The starting design is a 72-residue, three-helix minibinder against a rosid importin N-terminal domain-containing protein (the sequence may be a single domain of it).

Target: MLLELFSFINTRYYGDILRGLFPLFGESEPDDAVRDNAAGAVARMIMAHPPSVPLNQVLPVFLKALPLKEDREESMAVYSCVSTLVLSSNQQILALVPELINLFAQVVVSPVETPEVKAQVGRAFSHLISLYGHQMQPLLSNLSPAHASALAAFAPKS

Starting design: MPMTEEEFEAELEAIDREWAEERGIEPKEPFSLSGFVEDMKSSPEARAAFRKYLLKLVDKIIEFAESQAAAQ

The two are predicted to dock like this:
């Protein structure tokens, strides 16, 4: 009962800031750096205390705001968050595999993301291949040859 | 050792006061997290400091959450 009360109080503060951040992910926010900073904040909150974030509501909006456009300081926090959720087989993020594949393709071909970030994304992609195998083929075939080739470098080796 | 809700709210209000000082404005009363976030995007000056103060706010919320979990 006391734990439920403290959990409720913590969830309220998370809810308050998430409610304030949500408009920053929308098309009405003209500043890409602000959107990137909001993504970084959400990623940090997810990683610190996942149960306090309603992931089923947050992840579709969060992933749609990616890839990051301007502020590279957010890259590790954001892409580590996505990778960790995928690697832990979080069911809410696994409901968004098409979005993840499109995101991962864009990150690995990016001229501005670091090899460390691409490796984080690559590990997440490798895990999806391990989970789904041939079921991912339609999604992979929709990618450009350049995107598909870049992602293939991270596929599990046989 | 757990941070009380009163202590946590005082810390958030302190961050809001730092923010208001950097902008040359009055702190909002009563403090509202969603209002603070909206204010951070409201002007070129606010946007220039946006990441700094967003991270301060988020770090404090996380610290409070971790304090509550450790106390269970």
């Amino acid at each position: 009962m006391l734990l439920e009360l403290f959990s409720f109080i913590n969830t309220r503060y998370y809810g308050d800031i998430l409610r304030g951040l949500f408009p920053l992910f929308g098309e009405s926010e003209p500043d890409d750096a602000v959107r990137d900073n909001a993504a970084g904040a959400v990623a940090r909150m997810i990683m610190a205390h996942p149960p306090s974030v309603p992931l089923n509501q947050v992840l579709p909006v969060f992933l749609k705001a990616l890839p990051l456009k301007e502020d590279r300081e957010e890259s590790m926090a954001v892409y580590s968050c996505v990778s960790t959720l995928v690697l832990s087989s979080n069911q809410q993020i696994l409901a968004l595999v098409p979005e993840l594949i499109n995101l991962f393709a864009q990150v690995v071909v990016s001229p501005v993301e670091t090899p460390e970030v691409k490796a984080q994304v690559g590990r997440a992609f490798s895990h999806l291949i391990s989970l789904y195998g041939h079921q991912m083929q339609p999604l992979l075939s929709n990618l450009s040859p350049a995107h598909a080739s870049a992602l293939a470098a991270f596929a599990p080796k046989s | 050792m757990p941070m009380t809700e009163e202590e946590f709210e005082a810390e958030l209000e302190a961050i809001d006061r730092e923010w208001a000082e950097e902008r040359g404005i009055e702190p909002k009363e009563p403090f509202s997290l969603s209002g603070f976030v909206e204010d951070m995007k409201s002007s070129p000056e606010a946007r220039a400091a946006f990441r700094k103060y967003l991270l301060k706010l988020v770090d404090k919320i996380i610290e409070f959450a971790e304090s509550q979990a450790a106390a269970q």

All structures and outcomes here are computed, with each effect drawn from a model's assessment of a predicted interface rather than from experiment.

The binder's first helix meets target Tyr13, and its second lies along the target from Tyr13 to Leu24. The long third helix supplies most of the interface, with arginines pairing with target glutamates and nonpolar side chains covering target Ile17, Leu21 and Ala41. Mutations are always in the binder, and each mutant is built on and compared with the current lead, initially this design.

## Mutant 1

What happens with Leu33Arg and Val37Asn?

Prediction: Computed binding goes down sharply. In helix 2, Leu33 rests on target Tyr13 and Asp16, and Val37 on target Ile17 and Gly20. The mutant cannot be placed reliably, perhaps because polar side chains suit this largely nonpolar patch poorly.

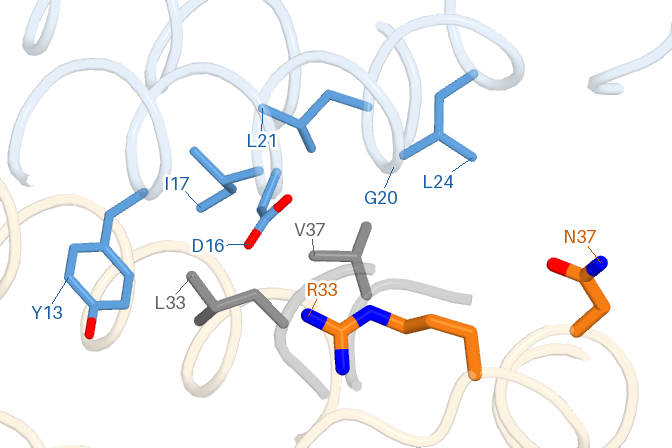
Leu33Arg and Val37Asn overlaid on the earlier pose near target Tyr13, Asp16, Ile17 and Gly20, with old side chains gray, new ones orange and target residues blue. Here and below, any dashes link polar atoms that lie close in one sampled model; the discussion ignores those that don't recur across predictions.

## Mutant 2

How do Leu57Ser and Phe64Tyr fare?

Prediction: They are expected to hurt badly. In helix 3, Leu57 touches target Ile17, and Phe64 touches target Ile9 and Tyr13. Both mutations add hydroxyls at nonpolar contacts, but no dependable pose emerges to show which matters.

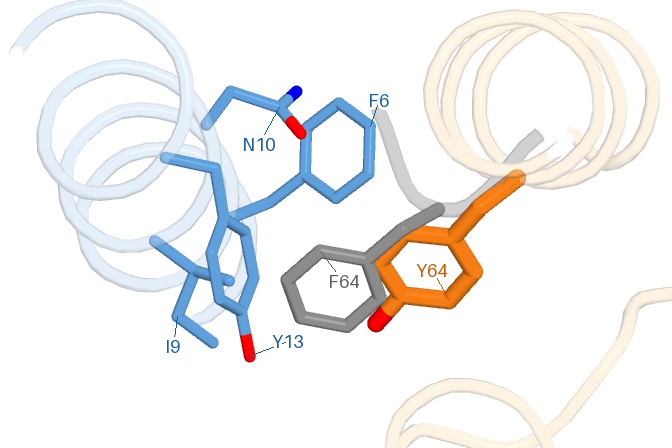
Phe64Tyr near target Phe6, Ile9, Asn10 and Tyr13.

## Mutant 3

What do Phe8Ile and Val37Tyr do?

Prediction: The mutant scores far below the current lead. Ile8 keeps helix 1 against target Tyr13. Tyr37 leaves target Ile17 and Gly20 for Leu24 and a hydrogen bond to Glu29, while binder Lys41 loses target Leu24. The ring may be too bulky here.

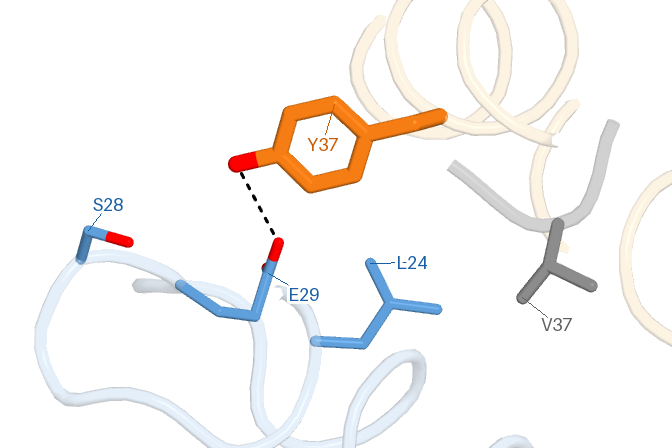
Val37Tyr near target Leu24, Ser28 and Glu29, with the old binder overlaid on the new pose.

## Mutant 4

What follows from Glu5Met and Leu54Trp?

Prediction: The pair is predicted to impair binding severely. Met5 trades a hydrogen bond to target Tyr13 for contact with target Phe8. Trp54 keeps leucine's partners, target Leu21 and Ala41, and reaches Ile17, Arg44 and Met45. However, the binder shifts and helix 2 loses contacts, suggesting crowding.

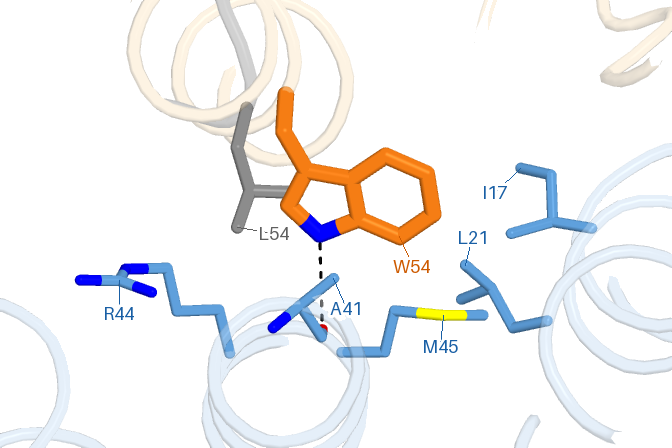
Leu54Trp among target Ile17, Leu21, Ala41, Arg44 and Met45, with the old binder overlaid on the new pose.

## Mutant 5

What about Glu5Pro with Arg51Tyr?

Prediction: Computed binding falls steeply. The model finds no trustworthy pose. Proline cannot make Glu5's hydrogen bond to target Tyr13, and tyrosine cannot replace Arg51's salt bridges to target Glu73 and Glu74. Either loss could contribute.

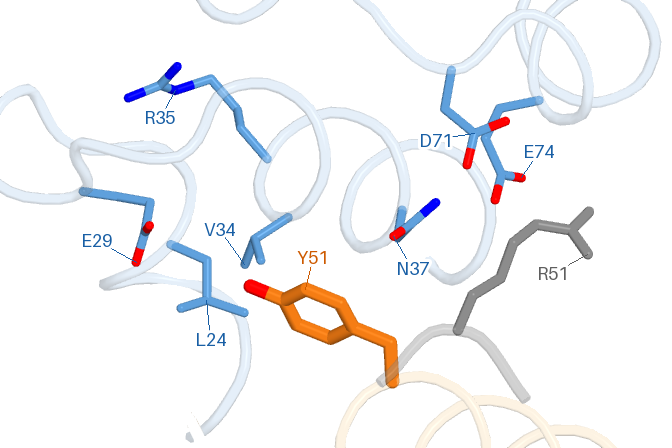
Arg51Tyr overlaid on the earlier pose near target Asn37, Asp71 and Glu74.

## Mutant 6

How does Val37Asn behave alongside Arg47Asn?

Prediction: The combination is predicted to be very damaging. The pose is again uncertain. Asn47 lacks the charge that pairs Arg47 with target Glu29, and Asn37 replaces a nonpolar contact with target Ile17, as in mutant 1.

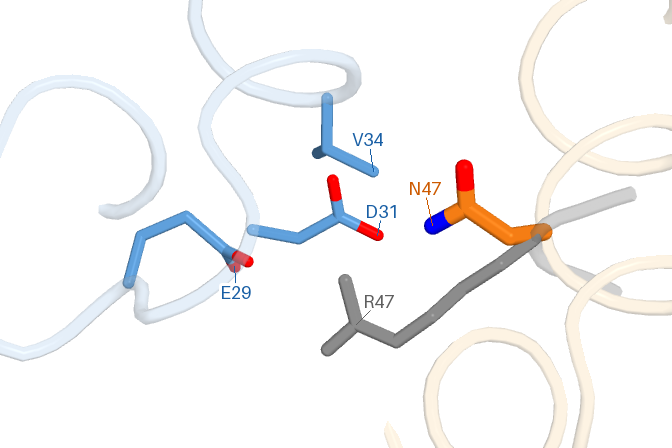
Arg47Asn overlaid on the earlier pose near target Glu29, Asp31 and Val34.

## Mutant 7

What is the effect of Leu57Val and Gln68Ala?

Prediction: They are predicted to be tolerated, and the current lead stays. Val57 no longer reaches target Ile17 consistently, while Ala68 still touches target Phe6. Neither longer side chain seems essential.

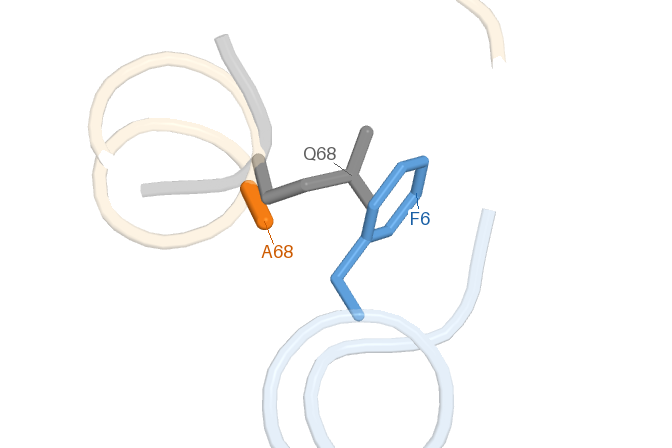
Gln68Ala beside target Phe6.

## Mutant 8

Where do Ile61Val and Ala69Glu leave the design?

Prediction: They are predicted to improve binding, and both carry forward. Val61 keeps target Tyr14 and Ile17 and adds Tyr13. Near the end of helix 3, where Ala69 has no lasting contact, glutamate hydrogen-bonds to target His49. A closer fit and a new polar anchor could both help.

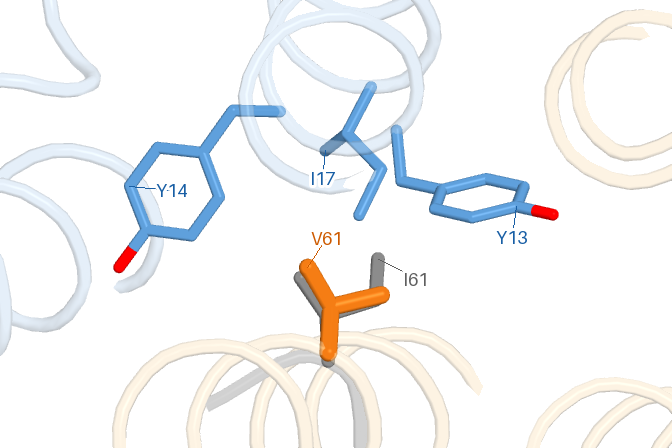
Ile61Val beside target Tyr13, Tyr14 and Ile17.

## Mutant 9

What comes of Phe8Leu and Glu66Arg?

Prediction: Computed binding goes up, making this the current lead. Leu8 stays on target Tyr13. Glu66 only grazes target Ala48, whereas the longer arginine lies against it and donates a hydrogen bond to its backbone. Binder Glu5 also gains a hydrogen bond to target Asn10. The mutations' separate shares are unknown.

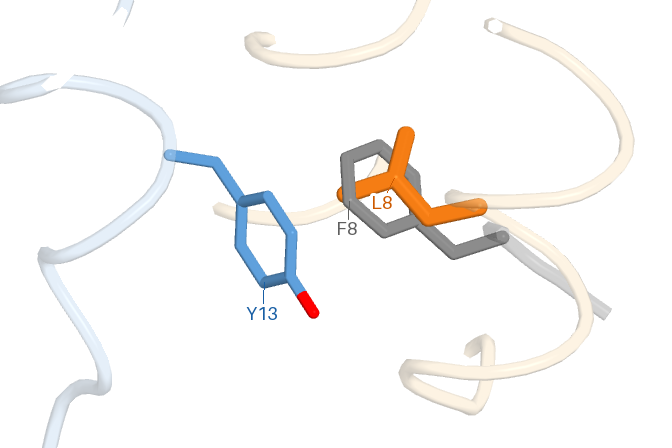
Phe8Leu beside target Tyr13.

## Mutant 10

Do Leu8Ile and Glu9Ala change anything?

Prediction: The mutant scores about level with the current lead, which is kept. Ile8 still meets target Tyr13. Ala9 gives up a salt bridge to target Arg12 and a hydrogen bond to Tyr13, but binder Leu12 moves onto that tyrosine, possibly compensating.

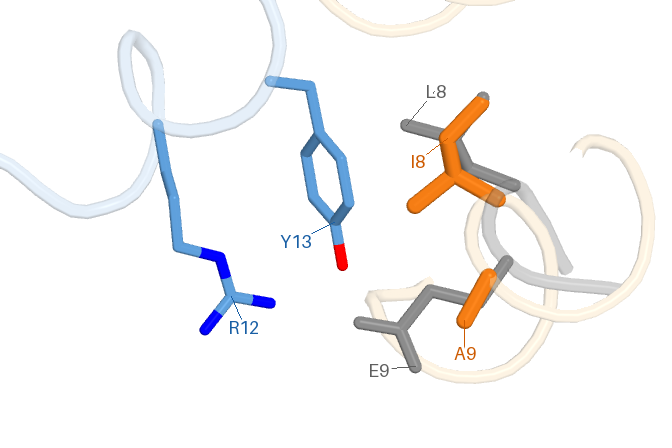
Glu9Ala and Leu8Ile beside target Arg12 and Tyr13.

## Mutant 11

How do Ser32Thr and Ala46Gly compare?

Prediction: They are expected to help, and both join the current lead. Neither position, in the loop before helix 2 or in helix 3, steadily touches the target before or after. Binder Leu33 returns to target Tyr13 and Asp16 as other contacts lapse, but the contacts offer no clear explanation.

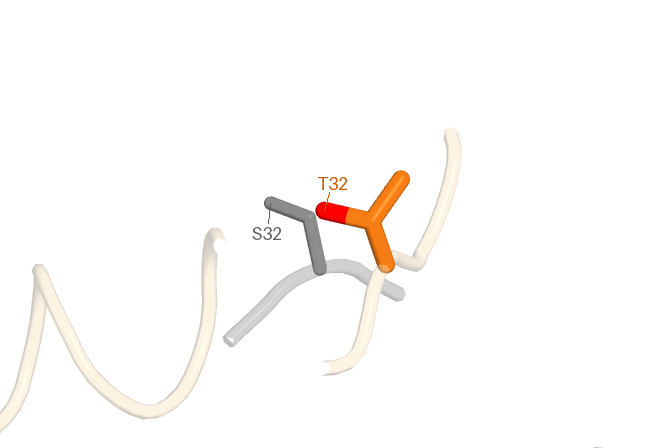
Ser32Thr, with the old binder overlaid on the new pose and no target residue close enough to draw.

## Mutant 12

What happens with Leu33Pro and Val58His?

Prediction: They are predicted to impair binding greatly. The binder adopts a different pose, with Pro33 off the target. Val58 sits on target Ile17 and Met45, while His58 loses Ile17 and hydrogen-bonds to target Tyr14. A larger, polar ring may not fit this nonpolar site.

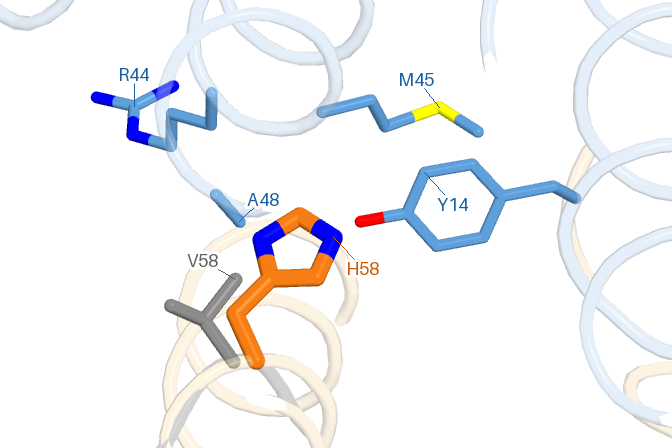
Val58His among target Tyr14, Arg44, Met45 and Ala48, with the old binder overlaid on the new pose.

## Mutant 13

What do Ile62Pro and Phe64Tyr do together?

Prediction: Computed binding drops a long way. The binder shifts, Pro62 loses isoleucine's contacts with target Tyr14 and Arg44, and Tyr64 leaves target Asn10 and Tyr13. Proline lacks a backbone NH and may distort helix 3.

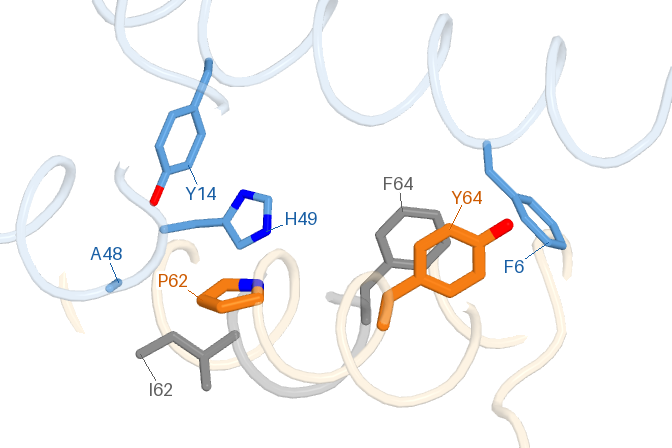
Ile62Pro and Phe64Tyr near target Phe6, Tyr14, Ala48 and His49, with the old binder overlaid on the new pose.

## Mutant 14

How do Phe50Met and Val61Ala fare?

Prediction: The mutant scores far below the current lead. Met50 keeps the ring's partners, target Leu24, Val34 and Asn37, but Ala61 loses target Tyr13 and Ile17, retaining only Tyr14. Both replacements may leave nonpolar space underfilled.

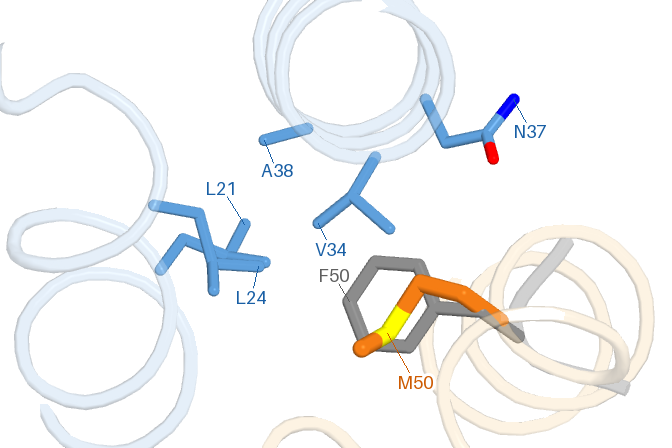
Phe50Met among target Leu21, Leu24, Val34, Asn37 and Ala38.

## Mutant 15

What if Leu33Pro is paired with Phe64Tyr?

Prediction: The pair is predicted to be tolerated, leaving the current lead in place. Pro33 loses target Tyr13 but keeps Asp16 and Ile17, and Tyr64 retains target Asn10 and Tyr13. This points to Leu57Ser, Val58His and Ile62Pro as the likelier problems earlier, although Leu57Ser was tried on an older lead.

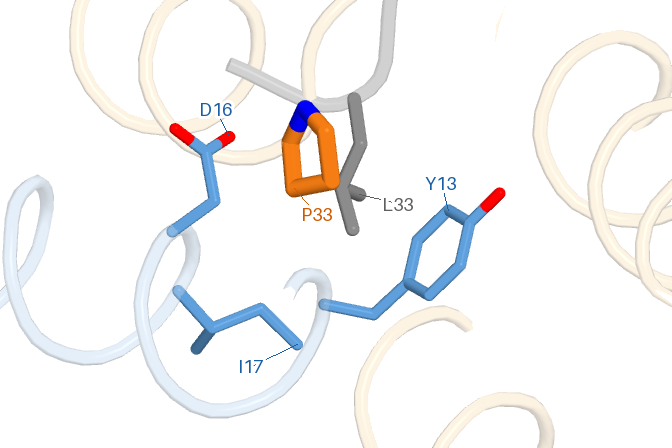
Leu33Pro beside target Tyr13, Asp16 and Ile17.

## Mutant 16

What is the effect of Phe50Tyr and Glu69Ala?

Prediction: They are expected to hurt considerably. Tyr50 keeps target Leu24, Val34 and Asn37, though its hydroxyl may be unwelcome there. Ala69 loses target Ile9 and the His49 hydrogen bond, and binder Arg66's bond to target Ala48 also goes, suggesting a loosened helix end.

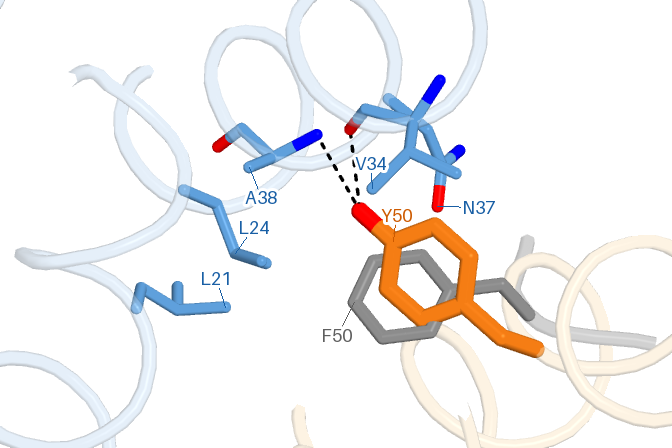
Phe50Tyr among target Leu21, Leu24, Val34, Asn37 and Ala38.

## Mutant 17

What follows from Ile62Val and Phe64His?

Prediction: Computed binding goes down. The shorter Val62 keeps target Ala48 but loses Tyr14 and Arg44. The more polar His64 loses target Asn10 and only brushes Tyr13. Thinner packing at either position could be responsible.

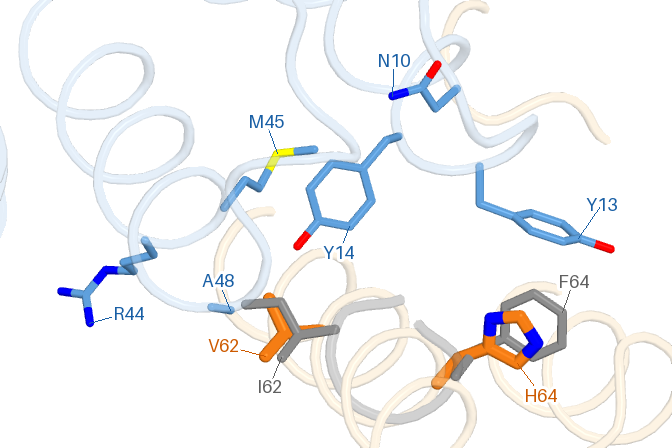
Ile62Val and Phe64His near target Asn10, Tyr13, Tyr14, Arg44 and Ala48.

## Mutant 18

What about Trp19Phe with Glu69Ala?

Prediction: The pair is predicted to be highly damaging. Position 19, in helix 1, has no lasting target contact either way, though it could support the fold. Ala69 again loses target Ile9 and His49, and the binder shifts. The repeat implicates Glu69Ala without isolating it.

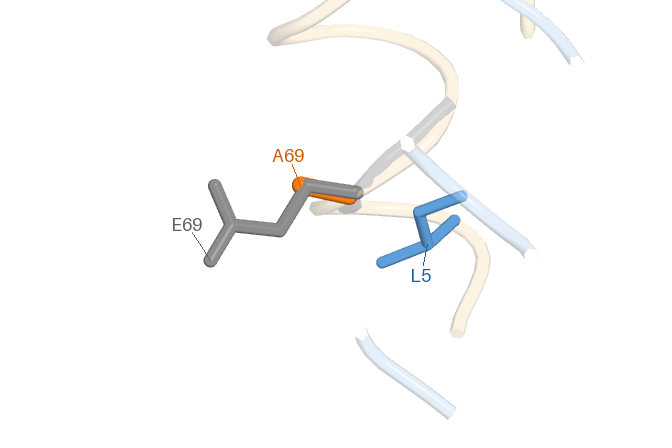
Glu69Ala near target Leu5, with the old binder overlaid on the new pose.

## Mutant 19

How do Ala65Ile and Glu69Asp compare?

Prediction: The mutant scores below the current lead. Ile65 keeps target His49 and adds Asn10 and Tyr14, but Asp69 scarcely reaches His49 and loses the hydrogen bond. Keeping the charge without glutamate's length may be insufficient, or Ile65 may crowd its neighbours.

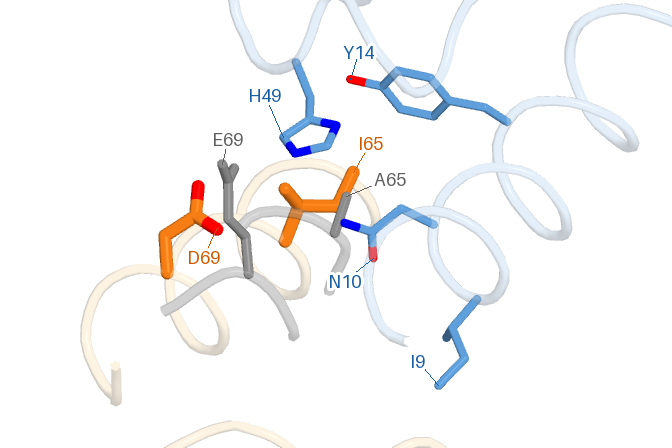
Ala65Ile and Glu69Asp near target Ile9, Asn10, Tyr14 and His49.

## What the target wants

The best design is mutant 11, carrying Phe8Leu, Ser32Thr, Ala46Gly, Ile61Val, Glu66Arg and Ala69Glu. It scores far above the start and has a confidently predicted interface.

Final design: MPMTEEELEAELEAIDREWAEERGIEPKEPFTLSGFVEDMKSSPEGRAAFRKYLLKLVDKVIEFARSQEAAQ

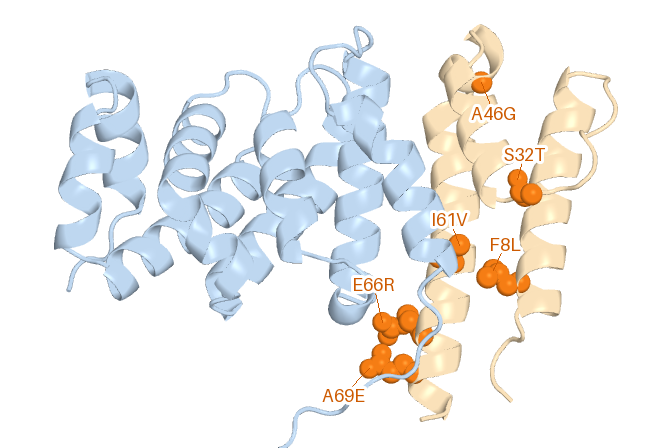
The whole final complex, with the target pale blue, the binder pale orange and side chains that differ from the start as orange spheres.

Because every mutant pairs mutations, preferences at single positions are inferences. The predictions favor a well-fitted nonpolar face on helix 3: binder Phe50 on target Leu24 and Val34, Leu54 on Leu21 and Ala41, Val58 on Ile17 and Met45, and Val61 and Ile62 around Tyr14. Binder position 37 appears to need a small nonpolar side chain, and position 64 a phenylalanine or tyrosine against target Tyr13.

Around this core, they favor long, charged side chains: binder Arg47 and Arg51 facing target Glu29, Glu73 and Glu74, Arg66 reaching the backbone of target Ala48, and Glu69 reaching target His49. Binder positions 8, 9, 33 and 68 appear more forgiving, and position 57 accepts valine.

The predictions argue against bulky or polar replacements in the core, shrinking positions 61 and 62 beyond valine and isoleucine respectively, proline within helix 3, removing the arginines at 47 and 51, and shortening Glu69.